Reworking a nanobody against the XisI protein: a residue-by-residue review

The target was XisI, a bacterial protein; the chain used here may be one domain of it. The binder was a nanobody of 126 residues. Structures and outcomes alike were computed from models of the interface, with no experiment behind them, so whether any of these designs truly binds is unknown. Residues are numbered sequentially along each chain shown, not by an antibody scheme.

Target sequence: MDSTNNQLNQYRAIIEQTLTDIANYIPQDNEAPHKTLFDRNADSYGVIEVGWDDYHRVHQFIIHVELINGKVWVQADNTDLNVTRELERAGIPKSAIVLGFHSPSVRPFTEYAIA

Starting binder sequence: QVQLVESGGGLVQAGGSLRLSCAASGRTDKTLAMGWFRQAQGKEREFVATIFWRTGNTYYTNSVKGRFTISRDDATNTVYLQMNSLKPEDTAIYYCAAKGRYAPGNYYEEGAYNYWGQGTQVTVSS

This is the structural model for those sequences.
Amino acid sequence: MDSTNNQLNQYRAIIEQTLTDIANYIPQDNEAPHKTLFDRNADSYGVIEVGWDDYHRVHQFIIHVELINGKVWVQADNTDLNVTRELERAGIPKSAIVLGFHSPSVRPFTEYAIA
Amino acid sequence: QVQLVESGGGLVQAGGSLRLSCAASGRTDKTLAMGWFRQAQGKEREFVATIFWRTGNTYYTNSVKGRFTISRDDATNTVYLQMNSLKPEDTAIYYCAAKGRYAPGNYYEEGAYNYWGQGTQVTVSS
């Protein structure tokens, strides 16, 4: 129980730091700036872009990561980085990462967890 | 605006190789990724490979992993698809596509790409 809570807190810290680092690395655009949006109560973590590209509305999570049943779900990665590999590099094992943006039929052909 | 012109298609025997090229002109600093889709006769257009321009990160559909390699040449604004160990099921029209920085959707989704080439035919005979 204590080691499980410690691991979950370690995953939460890794997710927050990784997304913060990515958000700082991606060049800001004055028309559609991006920022982190973290909710530890729901274990939902993102980088959101909000603004206008000329007459086109920009409103999207460019990264969305959830912690579900002890695993890190990469729900969206619409960046030119690889948030999954950054999470691995920061200490989350492949067996604890689910590529949520892939359908269940695709996930067995990846090196990551199915669920 | 981005204009895309594909070349390099043709007829090839199974087990052979082809290299597709996609020359981009008018490309803005707001292009996030360029990639390839293909459409076999009677089928929906499907994702093949993409490369993210700034970082060089690449992604492939499972059926082409280990056989196809996407690359870019910044000097000529050209993206390449090296296709090795070709199979008859690779026969399709191959389309080059470009994804704008703010376009919603993931790199494997056809609807996430704003600009498209006219396509080049690849035919793999058995």
């Amino acid at each position: 129980m204590d080691s499980t809570n410690n691991q979950l807190n370690q995953y939460r810290a890794i997710i927050e730091q990784t997304l913060t680092d990515i958000a700082n690395y991606i060049p800001q655009d004055n028309e559609a700036p991006h920022k982190t949006l973290f909710d530890r109560n729901a274990d939902s973590y993102g980088v959101i872009e909000v603004g206008w590209d000329d007459y086109h509305r920009v409103h999207q999570f460019i990264i969305h990561v959830e912690l579900i049943n002890g695993k890190v779900w990469v729900q969206a990665d619409n960046t030119d980085l690889n948030v999954t590999r950054e999470l691995e590099r920061a200490g989350i094992p492949k067996s604890a990462i689910v590529l949520g943006f892939h359908s269940p039929s695709v996930r067995p052909f990846t090196e990551y967890a199915i669920a | 605006q981005v204009q895309l012109v594909e070349s390099g298609g043709g007829l090839v025997q199974a087990g052979g190789s082809l290299r597709l090229s996609c020359a981009a002109s008018g490309r803005t600093d707001k292009t996030l990724a360029m990639g390839w889709f293909r459409q076999a006769q009677g089928k929906e257009r499907e994702f093949v490979a993409t490369i993210f321009w700034r970082t060089g990160n690449t992604y492939y559909t499972n059926s082409v992993k280990g056989r196809f390699t996407i690359s870019r040449d910044d000097a000529t604004n050209t993206v390449y698809l090296q296709m090795n160990s070709l199979k008859p099921e690779d026969t399709a029209i191959y389309y080059c596509a470009a994804k704008g920085r703010y376009a919603p959707g993931n790199y494997y989704e056809e609807g996430a790409y704003n600009y498209w080439g006219q396509g080049t035919q690849v035919t793999v005979s058995s």

The starting design met a notably acidic face of the target. In the binder's CDR1, K30 formed salt bridges with target E31 and D53, while L32 lay against target D80. CDR2 gathered around the same D80: R54 made a salt bridge to it, T55 and N57 hydrogen bonded to its backbone, and F52 covered it and T79. In CDR3, R101 paired with target E49, and K99 hydrogen bonded to N78. Y102 sat deepest in the contact, touching A32, E49, D53 and V58, with a hydrogen bond to D29 and another from its own backbone to Q60. The backbone of A103 bonded to N78. Y108 rested on F101 and H102 at the far edge, and framework N62 met F109.

Each candidate below changed two binder residues at once and was compared with the parent, the best design so far. A candidate predicted to be better became the next parent; otherwise the parent stayed as it was.

The first candidate combined L32F in CDR1 with Y107Q in CDR3. L32 covered target D80, and Y107 only grazed F101 and H102. Shown here is the binder carrying L32->F and Y107->Q, which was predicted to bind far less well than the parent. The model did not settle on a reliable pose, so no new contacts can be read. Losing the aromatic ring near F101 and H102 may have contributed, but the pair leaves this open.

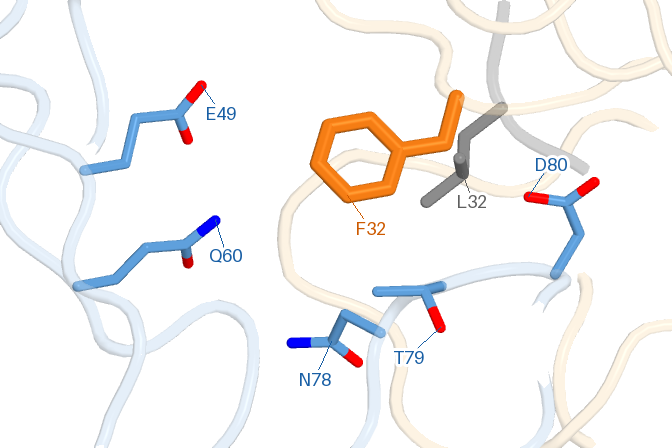
Binder L32F beside target T79 and D80, with the old side chain in gray, the new one in orange and target residues in blue. Each close-up shows one of several predicted models, with close polar atoms joined by dashes; a bond that most other predictions lack is treated as absent in the text.

The next candidate kept L32 and paired G100->R with Y107->Q, both in CDR3. G100 had no lasting contact with the target, and Y107 was again the residue skimming F101 and H102. This was likely a much poorer binder than the parent, by prediction. No trustworthy placement emerged for either new side chain, and the contacts do not explain the loss.

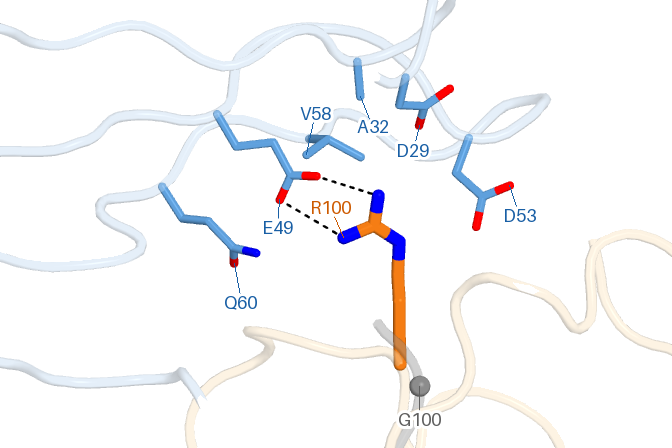
Binder G100R near target D29, E49 and D53.

T31->I in CDR1 was then joined to Y107->Q. T31 made no steady contact, and Y107 held its light touch on F101 and H102. Relative to the parent, the pair was predicted to weaken association with the target, though less severely than the two candidates before it. The pose was again uncertain, so the cause stays unresolved.

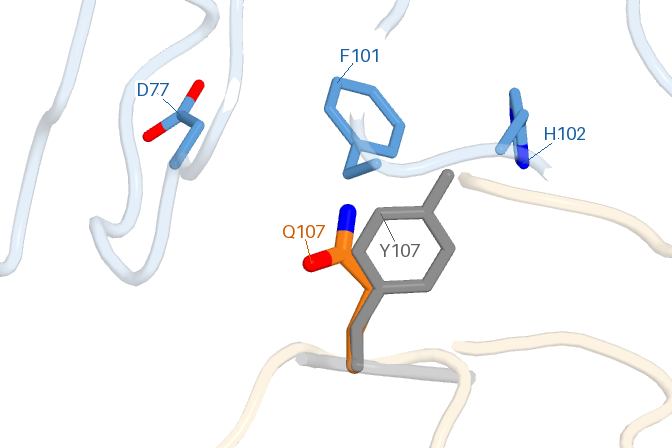
Binder Y107Q laid onto the parent's pose, near target D77, F101 and H102.

The following candidate put L32->F together with G100->R. L32 covered D80, while G100 touched nothing consistently. Predicted affinity: a gain, and both changes were carried forward. F32 now lay over both T79 and D80, and R100 formed a salt bridge with D53. Binder Y59 and N62 also gained hydrogen bonds to the backbones of L81 and F109, while R54 lost its packing against D80. A new positive charge facing an acidic residue is a plausible reason for the gain, though the larger ring at 32 may share in it.

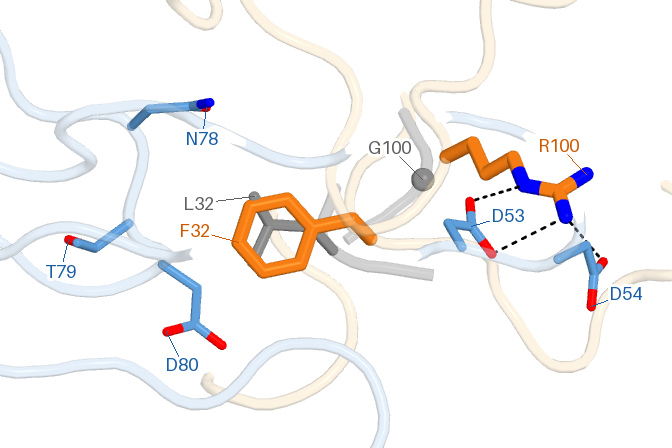
Binder L32F and G100R, with target D53, T79 and D80.

W53->P in CDR2 came next, with R100->G. W53 had no steady target contact; R100 held the salt bridge with D53. What this pair produced, in prediction, was far weaker binding, and the parent was kept. No dependable pose was available. Glycine cannot replace arginine's charge, which probably hurt, although proline's rigidity in the loop was changed at the same time.

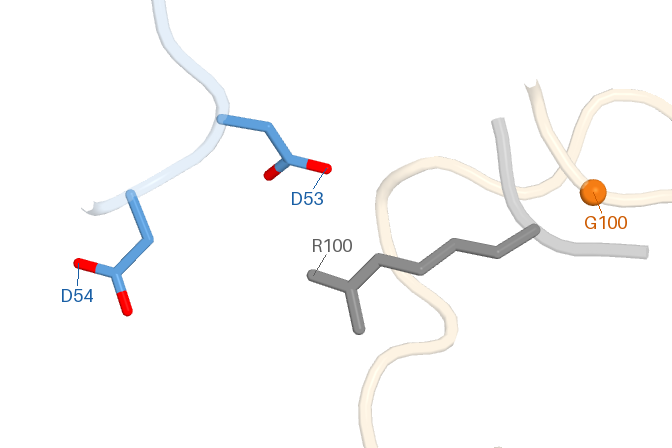
Binder R100G near target D53 and D54.

Y102->M and A103->Y were tried together in CDR3. Y102 was the central residue described earlier, in contact with D29, A32, E49, D53, V58 and Q60; A103 offered a backbone hydrogen bond to N78. Evaluated with both changes, the binder was predicted to bind much more weakly than the parent. The modelled arrangement was not reliable. Methionine has no hydroxyl with which to keep the bond to D29, a likely part of the cost.

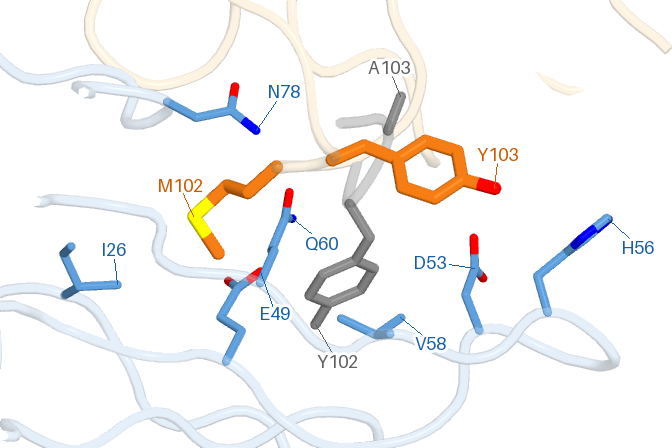
Binder Y102M and A103Y laid onto the parent's pose, near target E49, D53, Q60 and N78.

The next candidate carried F32->Y in CDR1 and Y59->D in CDR2. F32 covered T79 and D80, while Y59 hydrogen bonded to the backbone of L81 and lay against N82. This version was predicted to fall far short of the parent. Its pose could not be trusted. An aspartate at 59 brings negative charge close to an already acidic patch, which may explain part of the loss.

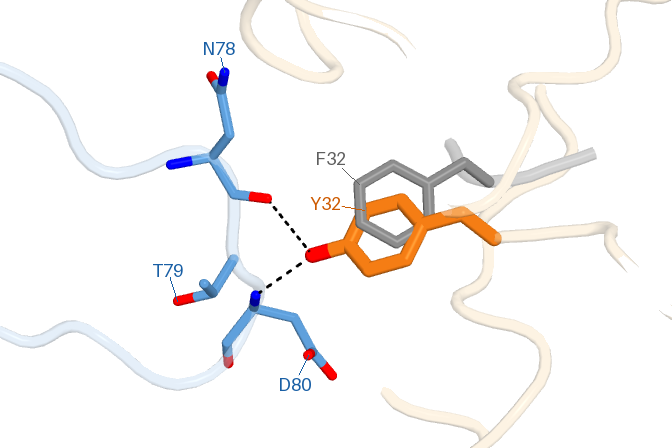
Binder F32Y beside target N78, T79 and D80.

F32->L was then paired with Y108->E in CDR3. F32 still lay on T79 and D80; Y108 rested against F101 and H102 and bonded to the backbone of F101. This was likely a far poorer binder than the parent, again by prediction, and no firm pose was found. Since leucine at 32 had been present in the starting design, replacing the aromatic Y108 with a charged residue is the likelier suspect, but the two were not separated.

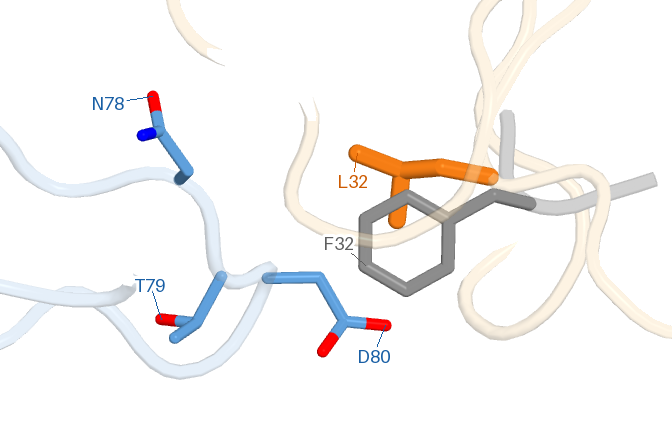
Binder F32L beside target N78, T79 and D80.

G105->S and Y107->F altered two lightly engaged CDR3 positions. G105 brushed N78, and Y107 brushed F101. Relative to the parent, the two changes were predicted to weaken association strongly. With no confident placement, the contacts do not show why such modest substitutions cost so much.

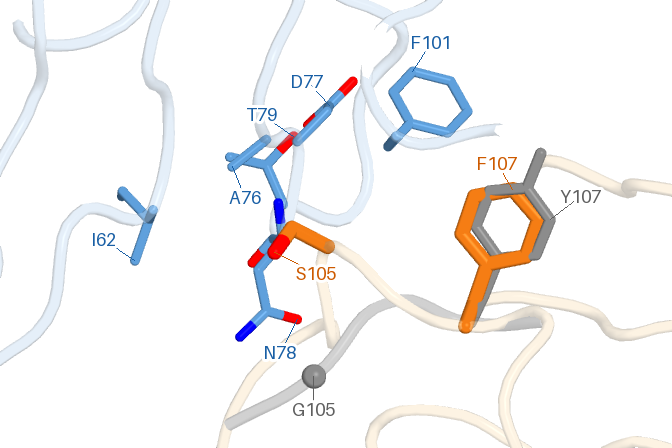
Binder G105S and Y107F laid onto the parent's pose, near target D77, N78 and F101.

K99->W and P104->N followed. K99 hydrogen bonded to N78, and P104 lightly met Q60 and N78. Predicted affinity: a large loss. The pose was not resolved well enough to assign new contacts. Tryptophan is bulkier than lysine and lacks its charge, so a poor fit beside N78 is possible.

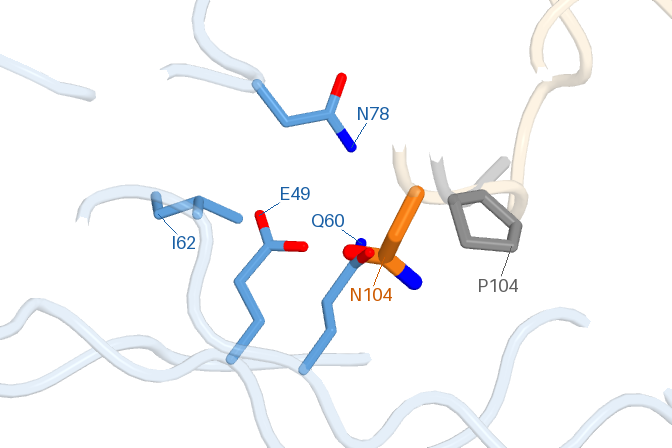
Binder P104N laid onto the parent's pose, near target Q60 and N78.

The next candidate brought F52->Q in CDR2 together with G105->D. F52 covered D80, and G105 sat at the edge of N78. What the pair produced was much weaker predicted binding, without a usable pose. The added aspartate would sit near target D77, so charge repulsion is one possible cause; the loss of the ring at 52 is another change that cannot be excluded.

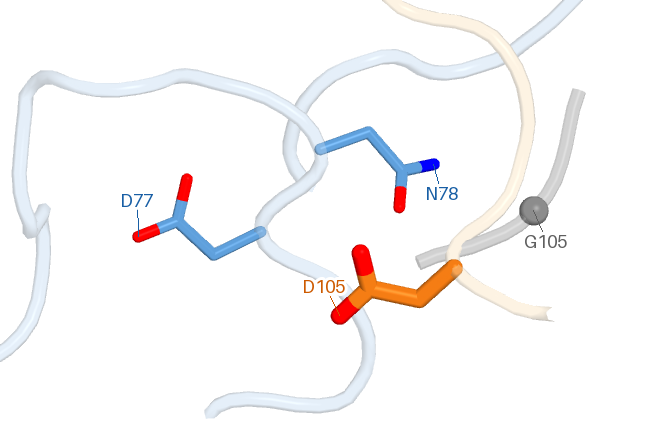
Binder G105D near target D77 and N78.

R100->I and Y102->F were tested on the same parent. R100 made the salt bridge with D53, and Y102 held its central place, including the hydrogen bond to D29. This binder was predicted to bind far more weakly than the parent, and its pose was unreliable. Both changes removed polar groups that had met acidic target residues, which fits the loss without showing which mattered more.

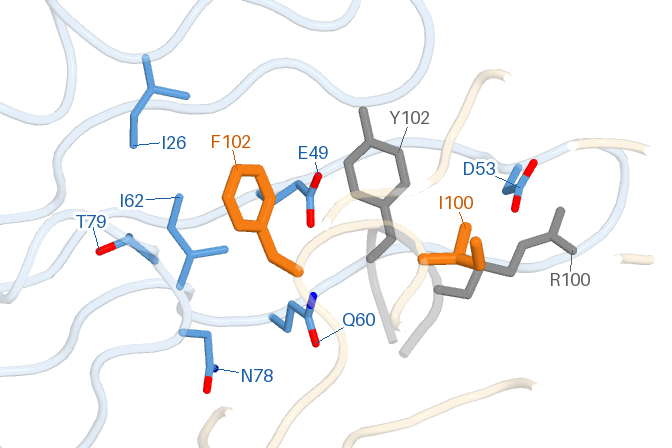
Binder R100I and Y102F near target E49, D53 and Q60.

W53->M was combined with Y107->Q, the latter returning in a new background. W53 had no steady contact, and Y107 only skimmed F101. Shown here, the binder with both changes was predicted to bind far better than the parent, and both were kept. M53 still made no steady contact, while Q107 now lightly met D77. The backbone of G105 gained a hydrogen bond to N78, but N62 and Y108 lost theirs to the backbones of F109 and F101. These small exchanges do not account for so large a gain.

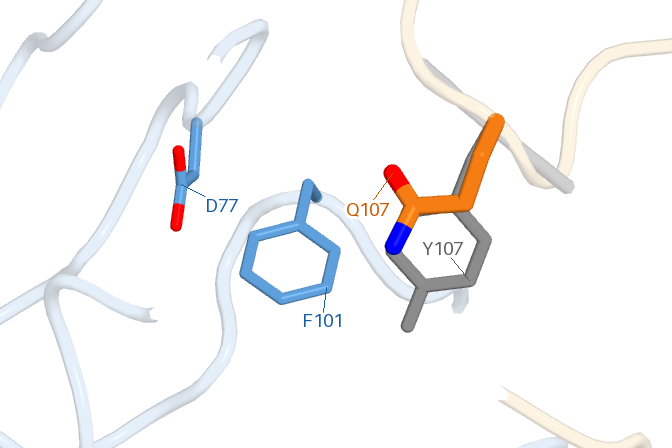
Binder Y107Q near target D77 and F101.

R101->Y and Y102->M changed neighbors in CDR3. R101 formed a salt bridge with E49; Y102 touched D29, A32, E49, D53 and V58, with its bonds to D29 and Q60 intact. By prediction, this was likely a much poorer binder than the parent. No settled pose was obtained. Tyrosine cannot supply arginine's positive charge opposite E49, which probably contributed.

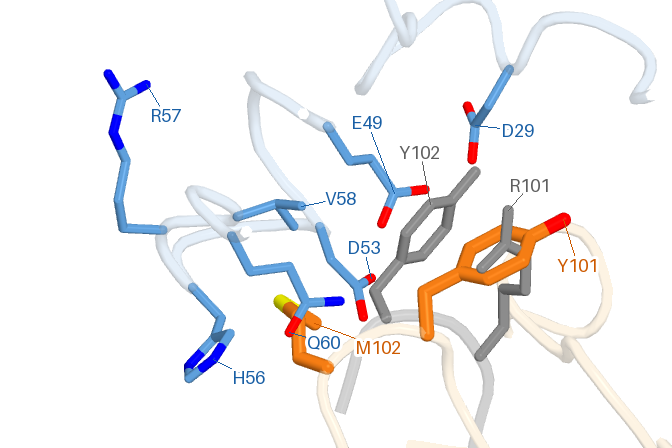
Binder R101Y and Y102M near target D29, E49, D53 and Q60.

F32->Y was tried again, now with R54->L. F32 covered T79 and D80, and R54 held a salt bridge with D80. Relative to the parent, the pair was predicted to weaken association greatly. Here the pose was readable, and it had shifted. Y32 lay on T79 and hydrogen bonded to D80 and its backbone, while L54 moved against Y25 and P27. K30 exchanged D53 for D29, R27 paired with E31, and T55 and N57 lost their bonds to the backbone of D80. Losing the charged partner for D80 is the likely cost, one the new contacts did not repay.

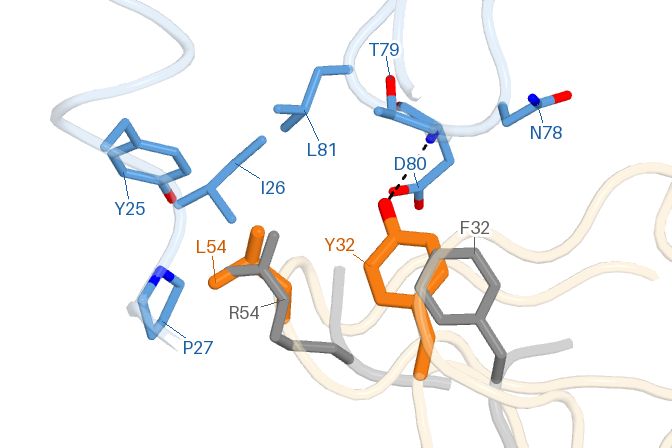
Binder F32Y and R54L near target Y25, P27, T79 and D80.

P104->Y and G105->D came next. P104 touched Q60 and N78 lightly, and the backbone of G105 hydrogen bonded to N78. Predicted affinity: another large loss, with no dependable pose. A bulky ring next to an added negative charge may have been hard to fit near N78 and D77.

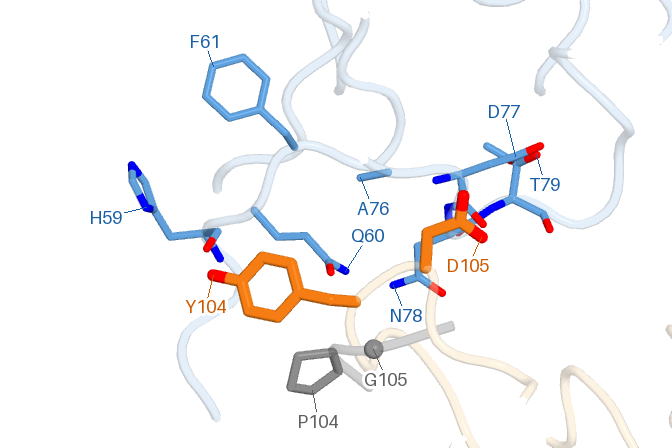
Binder P104Y and G105D laid onto the parent's pose, near target Q60, D77 and N78.

The next candidate joined T31->I with Y59->L. T31 had no steady contact, and Y59 hydrogen bonded to the backbone of L81. What this pair produced was tighter predicted binding, and both changes were kept. Neither new side chain held a steady contact. Elsewhere, K30 gained a salt bridge with E31, R101 gained one with D29, and Y102 gained a hydrogen bond to E31, though Y102 no longer lay against D29 and G105 lost its bond to N78. The added pairings with acidic residues may explain the gain, but how the two changes brought them about is not clear.

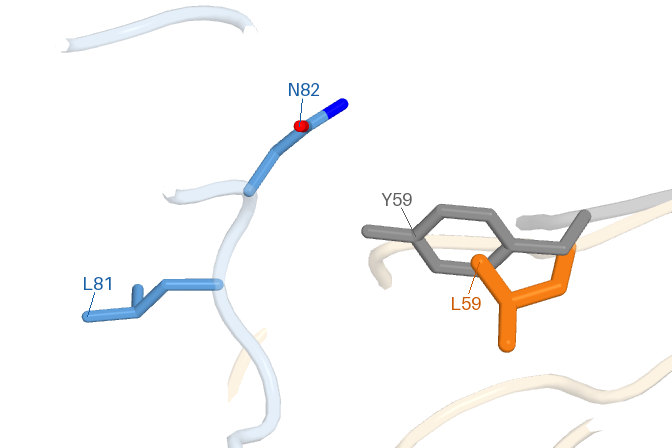
Binder Y59L near target L81 and N82.

That last candidate was the best design overall, predicted to bind far better than the start. It carried T31I, L32F, W53M, Y59L, G100R and Y107Q.

Final binder sequence: QVQLVESGGGLVQAGGSLRLSCAASGRTDKIFAMGWFRQAQGKEREFVATIFMRTGNTLYTNSVKGRFTISRDDATNTVYLQMNSLKPEDTAIYYCAAKRRYAPGNQYEEGAYNYWGQGTQVTVSS

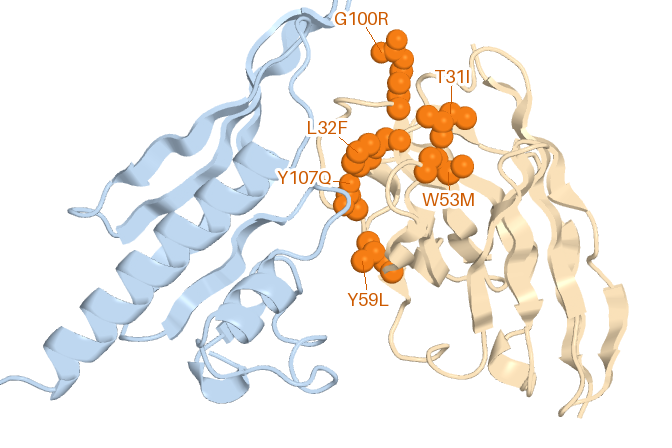
The whole final complex, with the target in pale blue, the binder in pale orange and the side chains changed from the start as orange spheres.

The predictions favor a binder that answers this target's acidic surface with positive charge. In the final model, K30 met E31 and D53, R54 met D80, R100 met D53, and R101 met D29. Keep these basic. Every candidate that removed the charge at 54, 100 or 101 was predicted to be much worse, though always alongside a second change.

Y102 deserves the most protection: it needs both an aromatic ring and a hydroxyl. Methionine and phenylalanine there each accompanied large predicted losses, again never alone. At 32, phenylalanine over T79 and D80 was favored in the best designs, while F52 and Y108 are best left aromatic until tested singly. T55 and N57 should keep their polar side chains for the backbone of D80.

Position 107 depended on context. Glutamine there accompanied losses early and a large gain later, and in the final model it hydrogen bonded to the backbones of D77 and T79. Positions 31, 53 and 59 tolerated I, M and L without steady contacts of their own, but proline at 53 and aspartate at 59 belonged to failing pairs. Avoid new acidic residues on this face: those tried at 59, 105 and 108 all came with large predicted losses. Leave K99, P104 and G105 alone unless each can be tested by itself.